User: The target is the bacterial large ribosomal subunit protein bL21: MYAIIEVGGKQLLVKEQEVIFTEKIEGNAGEKVEFDKVLLFGDKVGRPYLEKVKVIGEIQKQSKHKKIIVYRHNAKSTHKRKLGHRQPYTRVKILEIKG

The starting antibody Fv, numbered sequentially along each chain, is: VH: QVQLVESGGGLIQPGGSLRLSCAASGFTLSKGHMSWVRQAPGKGLEWVSVILSRDIIRYADSVKGRFTISRDNSKNTLYLQMNSLRAEDTAVYYCARLTLSYLAFDYWGQGTLVTVSS VL: QSALTQPPSASGSPGQSVTISCTGTSSDVRYLRAVSWYQQHPGKAPKLMIYEVSKRASGVPDRFSGSKSGNTASLTVSGLQAEDEADYYCSSVAEEPLTWVFGGGTKLTVL

This is the structural model for those sequences.
């Protein structure tokens, strides 16, 4: 059964034993994290949050998204300039949804 | 039995407005997760909007700012208010219910045709 | 433009098996989380066949099966019958932002 949580102003679908990718959460690999902003769980609807539903995750890795390459040149130019940008993220395994 | 019946389709000129209705029976609409999905003639399915709760409403980019999903719990009816209609909005509009996982559309209405022509 | 790619057509003879693919446009498997499949006959509403990758909806025969490998989901229709001739759509949920997407559809012809 899936829940919808709010993390960093974004909404994520979560299920036990599945991995999600959040905006950076402070912590080291192996640390537990609780997601307390649970919007939906099955037919249960938060107003805005379900206070009795607990979502427990484990930080697996602190990383950055694949580099975004932006080509800067006029049309038809063979000259290309790459601008790299990588957004930080946290890989989290969902251990348990208690509701 | 779960049943969804759309109405309110018709012919409208570009720039016009139209309100679609979807009467639900066999379940309490306010406890369901509901969606509008459209299909242009001879084309594929396109998701339009979803209402998961009063606080979780989402729209496809192609309709944001022009369409509004809502429901009237006393009438067990879902609505789609469509404003500033364009020719590319021409489609059959389906009302659909999402599963409790929010990931699939388990019941569909028969659809109502909206034609936007100049 | 769909984030899920399906072949535009597929065909098979009665009694054969046909597999229809649905591929996400990125390596992120989130587009293929809990893939669902829909059958649509001409002039009719879509019908849910498969949800959560491989679970059959109520009343769907065992000859319809779903699977996933990497960013490609598959619908397999075995023991093809004439009534299986229809359009088939895959669907999944994107999460940033939370949106629902359909594949472009596959017209299945039974020869």

Expert: Every structure and effect described here is a computed prediction, not a measurement.

User: What does the first step, light R33W in CDR-L1, do?

Expert: The starting design, our template, has no reliable placement on the target, so light R33 has no assignable contacts. The edit underperforms in silico, and the placement stays uncertain.

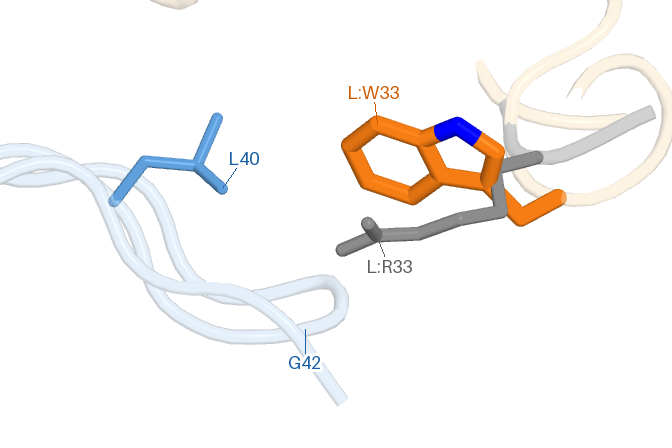
Light R33W with target L40 and G42, old binder overlaid on the new pose (old side chain gray, new orange, target residues blue). Only one of the repeated predictions is pictured each time, with dashes for its possible hydrogen bonds; the text counts only contacts that most of the models share.

User: What about heavy R58K + heavy L100F + light R33L?

Expert: What the old residues touch, from CDR-H2, CDR-H3 and CDR-L1, is unknown. Predicted affinity is lower, with no trustworthy pose to explain why.

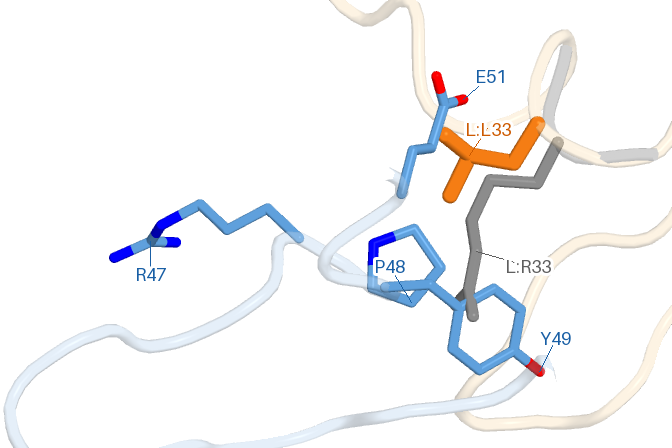
Light R33L with target R47, P48, Y49 and E51, old binder overlaid on the new pose.

User: And heavy L100T + heavy L103H?

Expert: Neither CDR-H3 leucine has a known partner. Making both more polar is predicted to be harmful, and the binding mode remains unresolved.

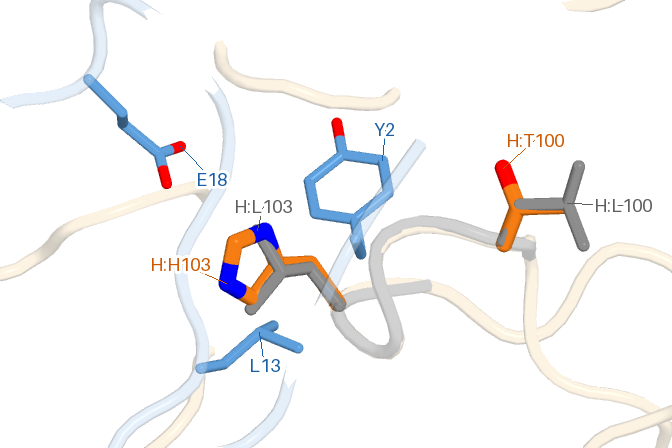
Heavy L100T + heavy L103H with target Y2, L13 and E18, old binder overlaid.

User: How does light L98I fare?

Expert: This CDR-L3 leucine cannot be located on the target either. Its isomer underperforms in silico, again without dependable contacts to interpret.

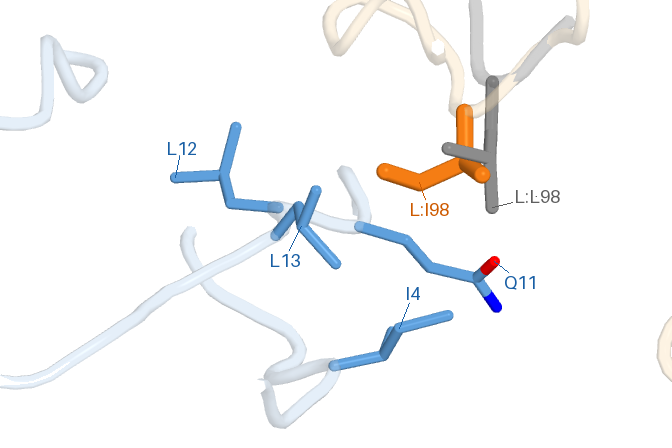
Light L98I with target I4, Q11, L12 and L13.

User: Next is heavy L100F + light R33G.

Expert: Both old residues lack defined contacts. The pair lowers predicted affinity, and the antibody still finds no settled position.

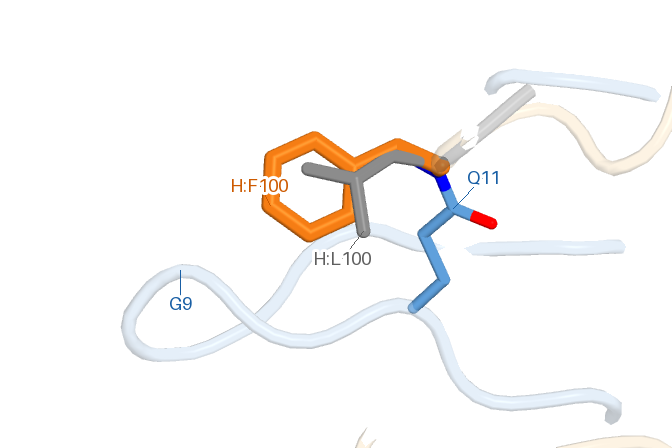
Heavy L100F with target G9 and Q11, old binder overlaid.

User: What happens with heavy G32S + light R33Y?

Expert: The partners of this CDR-H1 glycine and CDR-L1 arginine are unknown. The step is predicted to be harmful and yields no convincing pose, so the starting design remains the template.

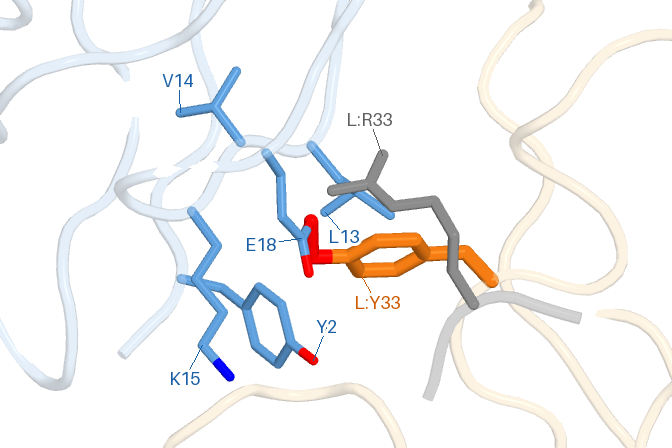
Light R33Y with target Y2, L13, V14, K15 and E18.

User: And heavy S53D + light E95Q + light L98I?

Expert: The old residues, one in CDR-H2 and two in CDR-L3, have no reliable contacts. This step outperforms the template in silico by a wide margin and replaces it.

A defined pose emerges: heavy D53 rests against target V45, light Q95 against target L12, and light I98 among target I4, Q11, L12 and L13. Removing the charge at light 95 may suit these largely hydrophobic strands. No edit earns individual credit, though, and light L98I alone underperforms.

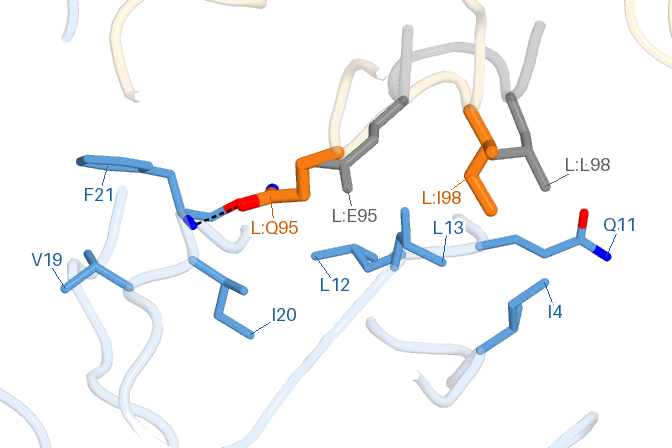
Light E95Q + light L98I with target I4, Q11, L12, L13 and F21.

User: What does heavy L100F do on this template?

Expert: Heavy L100 touches target L40. Predicted affinity is higher with phenylalanine, so the edit is carried forward.

The ring keeps target L40 and adds A3, I4, L13 and G42, probably filling a hydrophobic patch more completely. The earlier losing steps containing this edit have other edits alongside it and no settled pose, so context appears to matter.

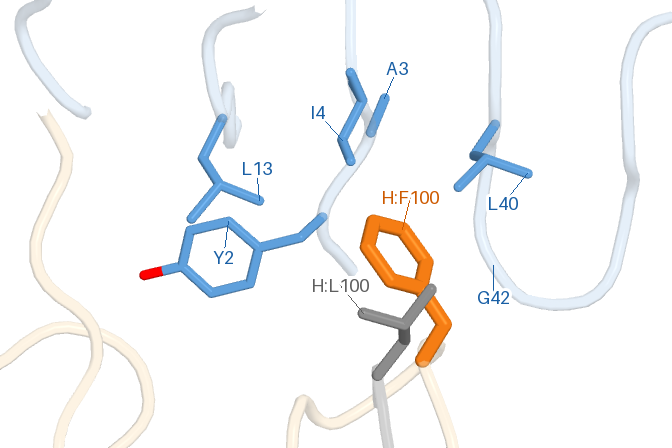
Heavy L100F with target Y2, A3, I4, L13, L40 and G42.

User: How about heavy R54W in CDR-H2?

Expert: The arginine lies against target V45 and P48 and hydrogen-bonds to the backbone of G46 and P48. Replacing it is predicted to be very harmful.

Tryptophan contacts target L39 and V45 but loses those hydrogen bonds. Its bulk apparently cannot substitute for a polar hold on this loop.

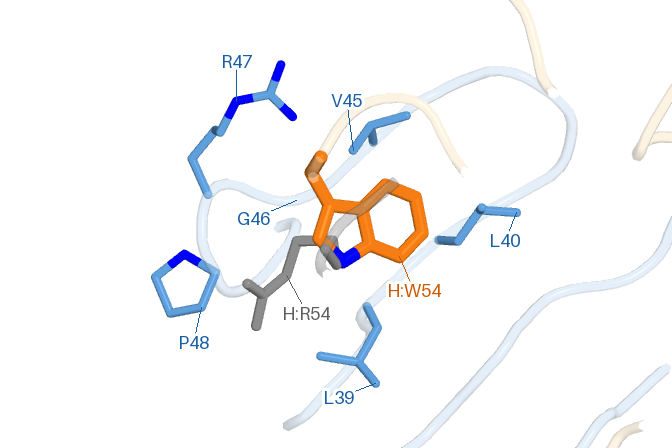
Heavy R54W with target L39, V45, G46 and P48.

User: Next is heavy L52I + heavy D53L + heavy I56P.

Expert: In the current template, heavy L52 touches target L40, heavy I56 touches target Q11, and heavy D53 meets target V45 while forming a salt bridge with target R47. Predicted affinity is far lower.

The target L40 and V45 contacts survive, but the salt bridge disappears, proline finds no steady partner, and light I98 loses target L12. Lost charge pairing or a proline-distorted loop could be responsible.

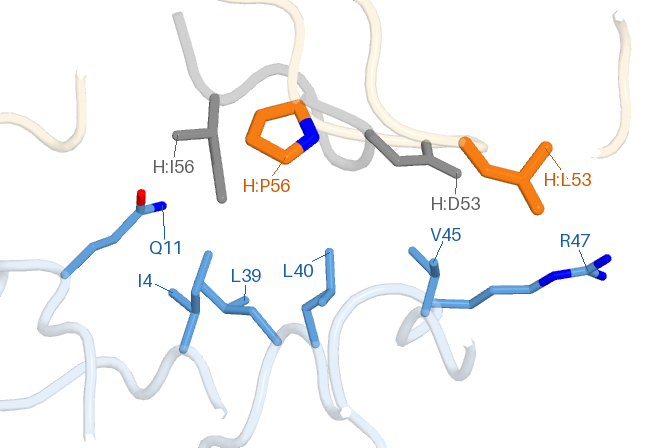
Heavy D53L + heavy I56P with target Q11, L40, V45 and R47.

User: What about heavy D53M + heavy R58I + light I98V?

Expert: Heavy D53 pairs with target R47, heavy R58 hydrogen-bonds to target Q11, and light I98 covers target I4 and Q11 through L13. The combination underperforms in silico.

Methionine keeps only target V45, isoleucine just grazes target Q11, and light Q95 loses its packing against target L12. Heavy R54 also approaches the similarly charged target R47. These costs seem to outweigh a new backbone hydrogen bond between light V98 and target Q11 and a salt bridge between light R33 and target E18.

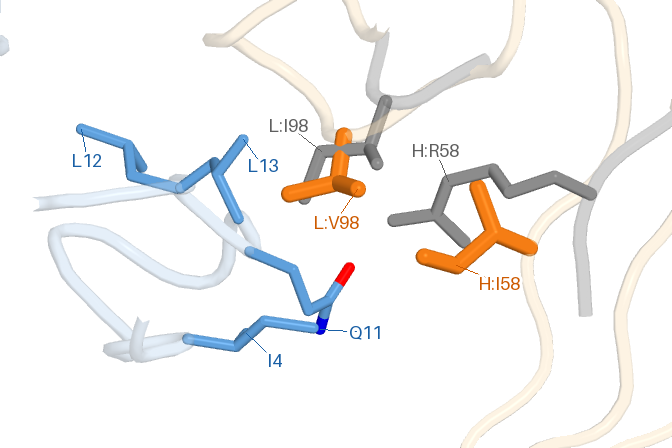
Light I98V + heavy R58I with target I4, Q11, L12 and L13.

User: And heavy L103M?

Expert: The leucine sits against target Y2 and L13. The edit is predicted to be harmless but brings no clear gain, so the template keeps leucine. Methionine touches the same residues, suggesting that either hydrophobic side chain fits.

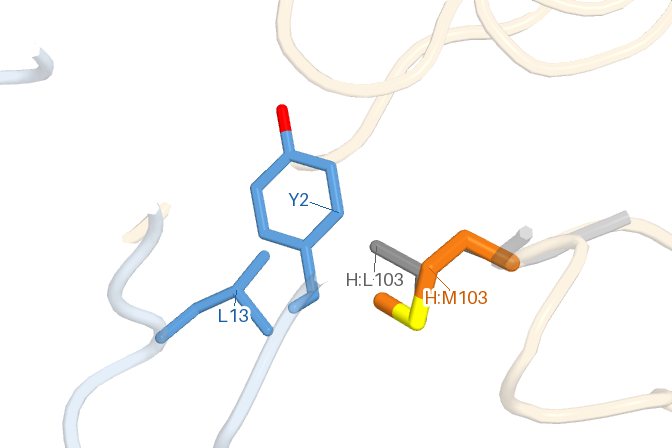
Heavy L103M with target Y2 and L13.

User: How does heavy D53T + light A34G fare?

Expert: Heavy D53 engages target V45 and R47, while light A34 in CDR-L1 leans on target Y2. This step underperforms severely in silico.

Threonine keeps target V45 without the salt bridge, and glycine hardly reaches target Y2. Heavy F100 loses target L40 and G42, and heavy R54 nears target R47. Heavy Y102 gains contacts with target Y2 and I4, apparently too little to compensate.

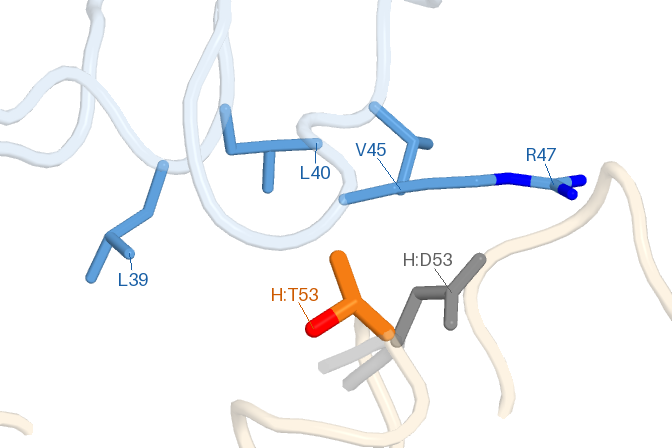
Heavy D53T with target L39, L40, V45 and R47.

User: What does heavy L103V + light Q95W do?

Expert: Heavy L103 touches target Y2 and L13. Light Q95 lies along target L12 and L13, hydrogen-bonding to the L13 backbone. Predicted affinity is much lower after the edits.

The antibody can no longer be placed reliably. Tryptophan may crowd the strand and valine may be too short, but there are no contacts to confirm either idea.

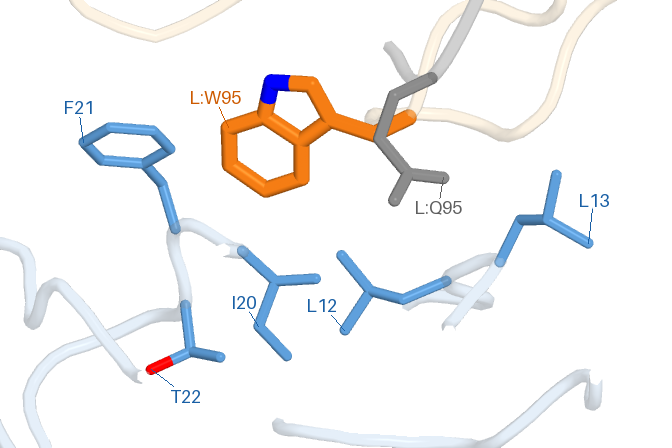
Light Q95W with target L12, L13, I20, F21 and T22.

User: Next is heavy D53Q + light Y31L + light E52W.

Expert: Heavy D53 bridges to target R47, light Y31 only brushes target F21, and light E52 in CDR-L2 skims target M1 and K15. Together the edits are predicted to be harmful.

Tryptophan settles against target M1 and Y2, leucine has no steady partner, and glutamine retains only target V45. The added packing probably fails to repay the lost salt bridge.

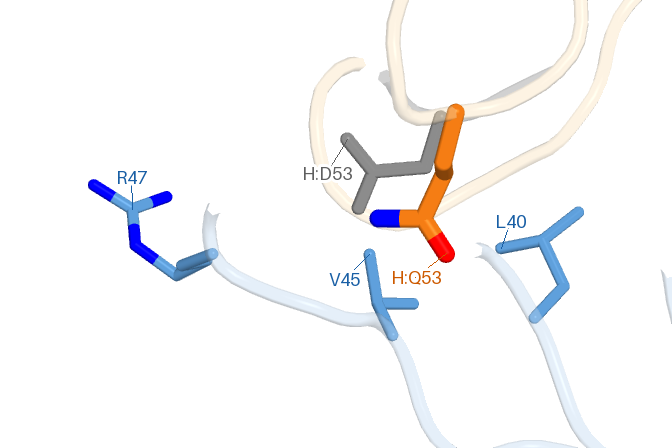
Heavy D53Q with target L40, V45 and R47.

User: What about heavy D55V + heavy I56L?

Expert: Heavy D55 has no consistent target contact, and heavy I56 touches target Q11. The pair is predicted to be helpful and joins the template.

Valine reaches target L39 and L40, while leucine maintains the target Q11 contact. Trading an unpaired charge for packing against two leucines is a plausible reason, although neither edit is tested alone.

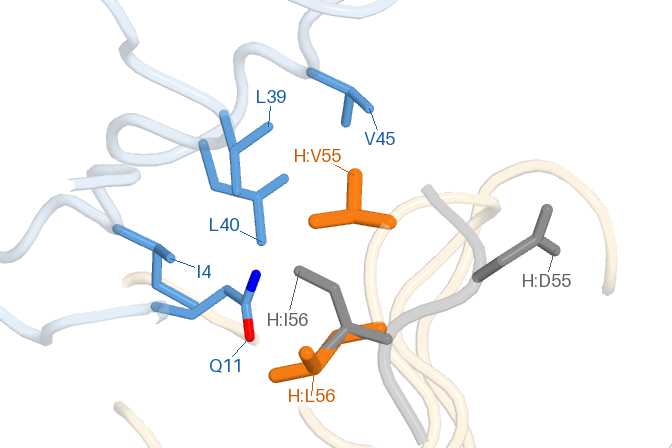
Heavy D55V + heavy I56L with target Q11, L39 and L40.

User: And heavy L52G?

Expert: This leucine rests on target L40. Without it, predicted affinity is lower. Glycine makes no lasting contact, and heavy L56 loses target Q11, so the leucine may both cover the target and support CDR-H2.

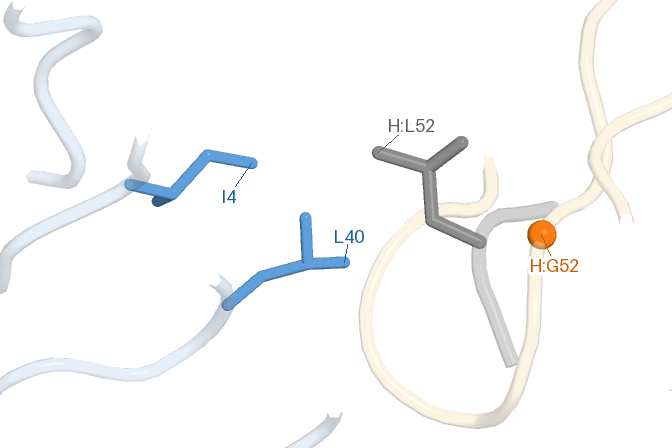
Heavy L52G with target I4 and L40.

User: Which design is best overall?

Expert: The current template, carrying heavy S53D + heavy D55V + heavy I56L + heavy L100F + light E95Q + light L98I, far outperforms the start in silico and has a confidently predicted interface: VH: QVQLVESGGGLIQPGGSLRLSCAASGFTLSKGHMSWVRQAPGKGLEWVSVILDRVLIRYADSVKGRFTISRDNSKNTLYLQMNSLRAEDTAVYYCARLTFSYLAFDYWGQGTLVTVSS VL: QSALTQPPSASGSPGQSVTISCTGTSSDVRYLRAVSWYQQHPGKAPKLMIYEVSKRASGVPDRFSGSKSGNTASLTVSGLQAEDEADYYCSSVAQEPITWVFGGGTKLTVL

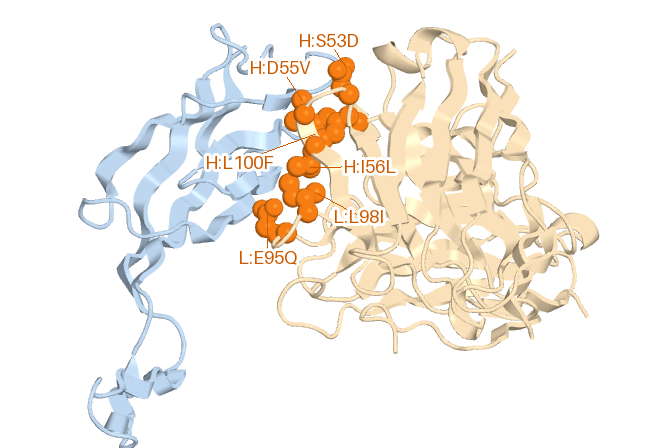
The final complex, with the target pale blue, the binder pale orange and side chains that differ from the start as orange spheres.

User: What does this target want from a binder?

Expert: The predictions favor hydrophobic coverage of its strands. An aromatic ring at heavy 100 spans target Y2, A3, I4, L13, L40 and G42. Aliphatic side chains surround it: heavy L52 and V55 at target L40, leucine or methionine at heavy 103 against target Y2 and L13, light A34 at target Y2, and light V93 and I98 at target L13.

The favored design adds matched polar partners: heavy D53 with target R47, heavy R58 with target Q11, light Q95 with the target L13 backbone, and light E52 with target K15.

The predictions disfavor glycine at heavy 52 and tryptophan at heavy 54, even though heavy R54 ends up near the like-charged target R47. They also caution against neutralizing heavy D53, or placing proline at heavy 56, glycine at light 34 or tryptophan at light 95, though that evidence comes only from combined edits.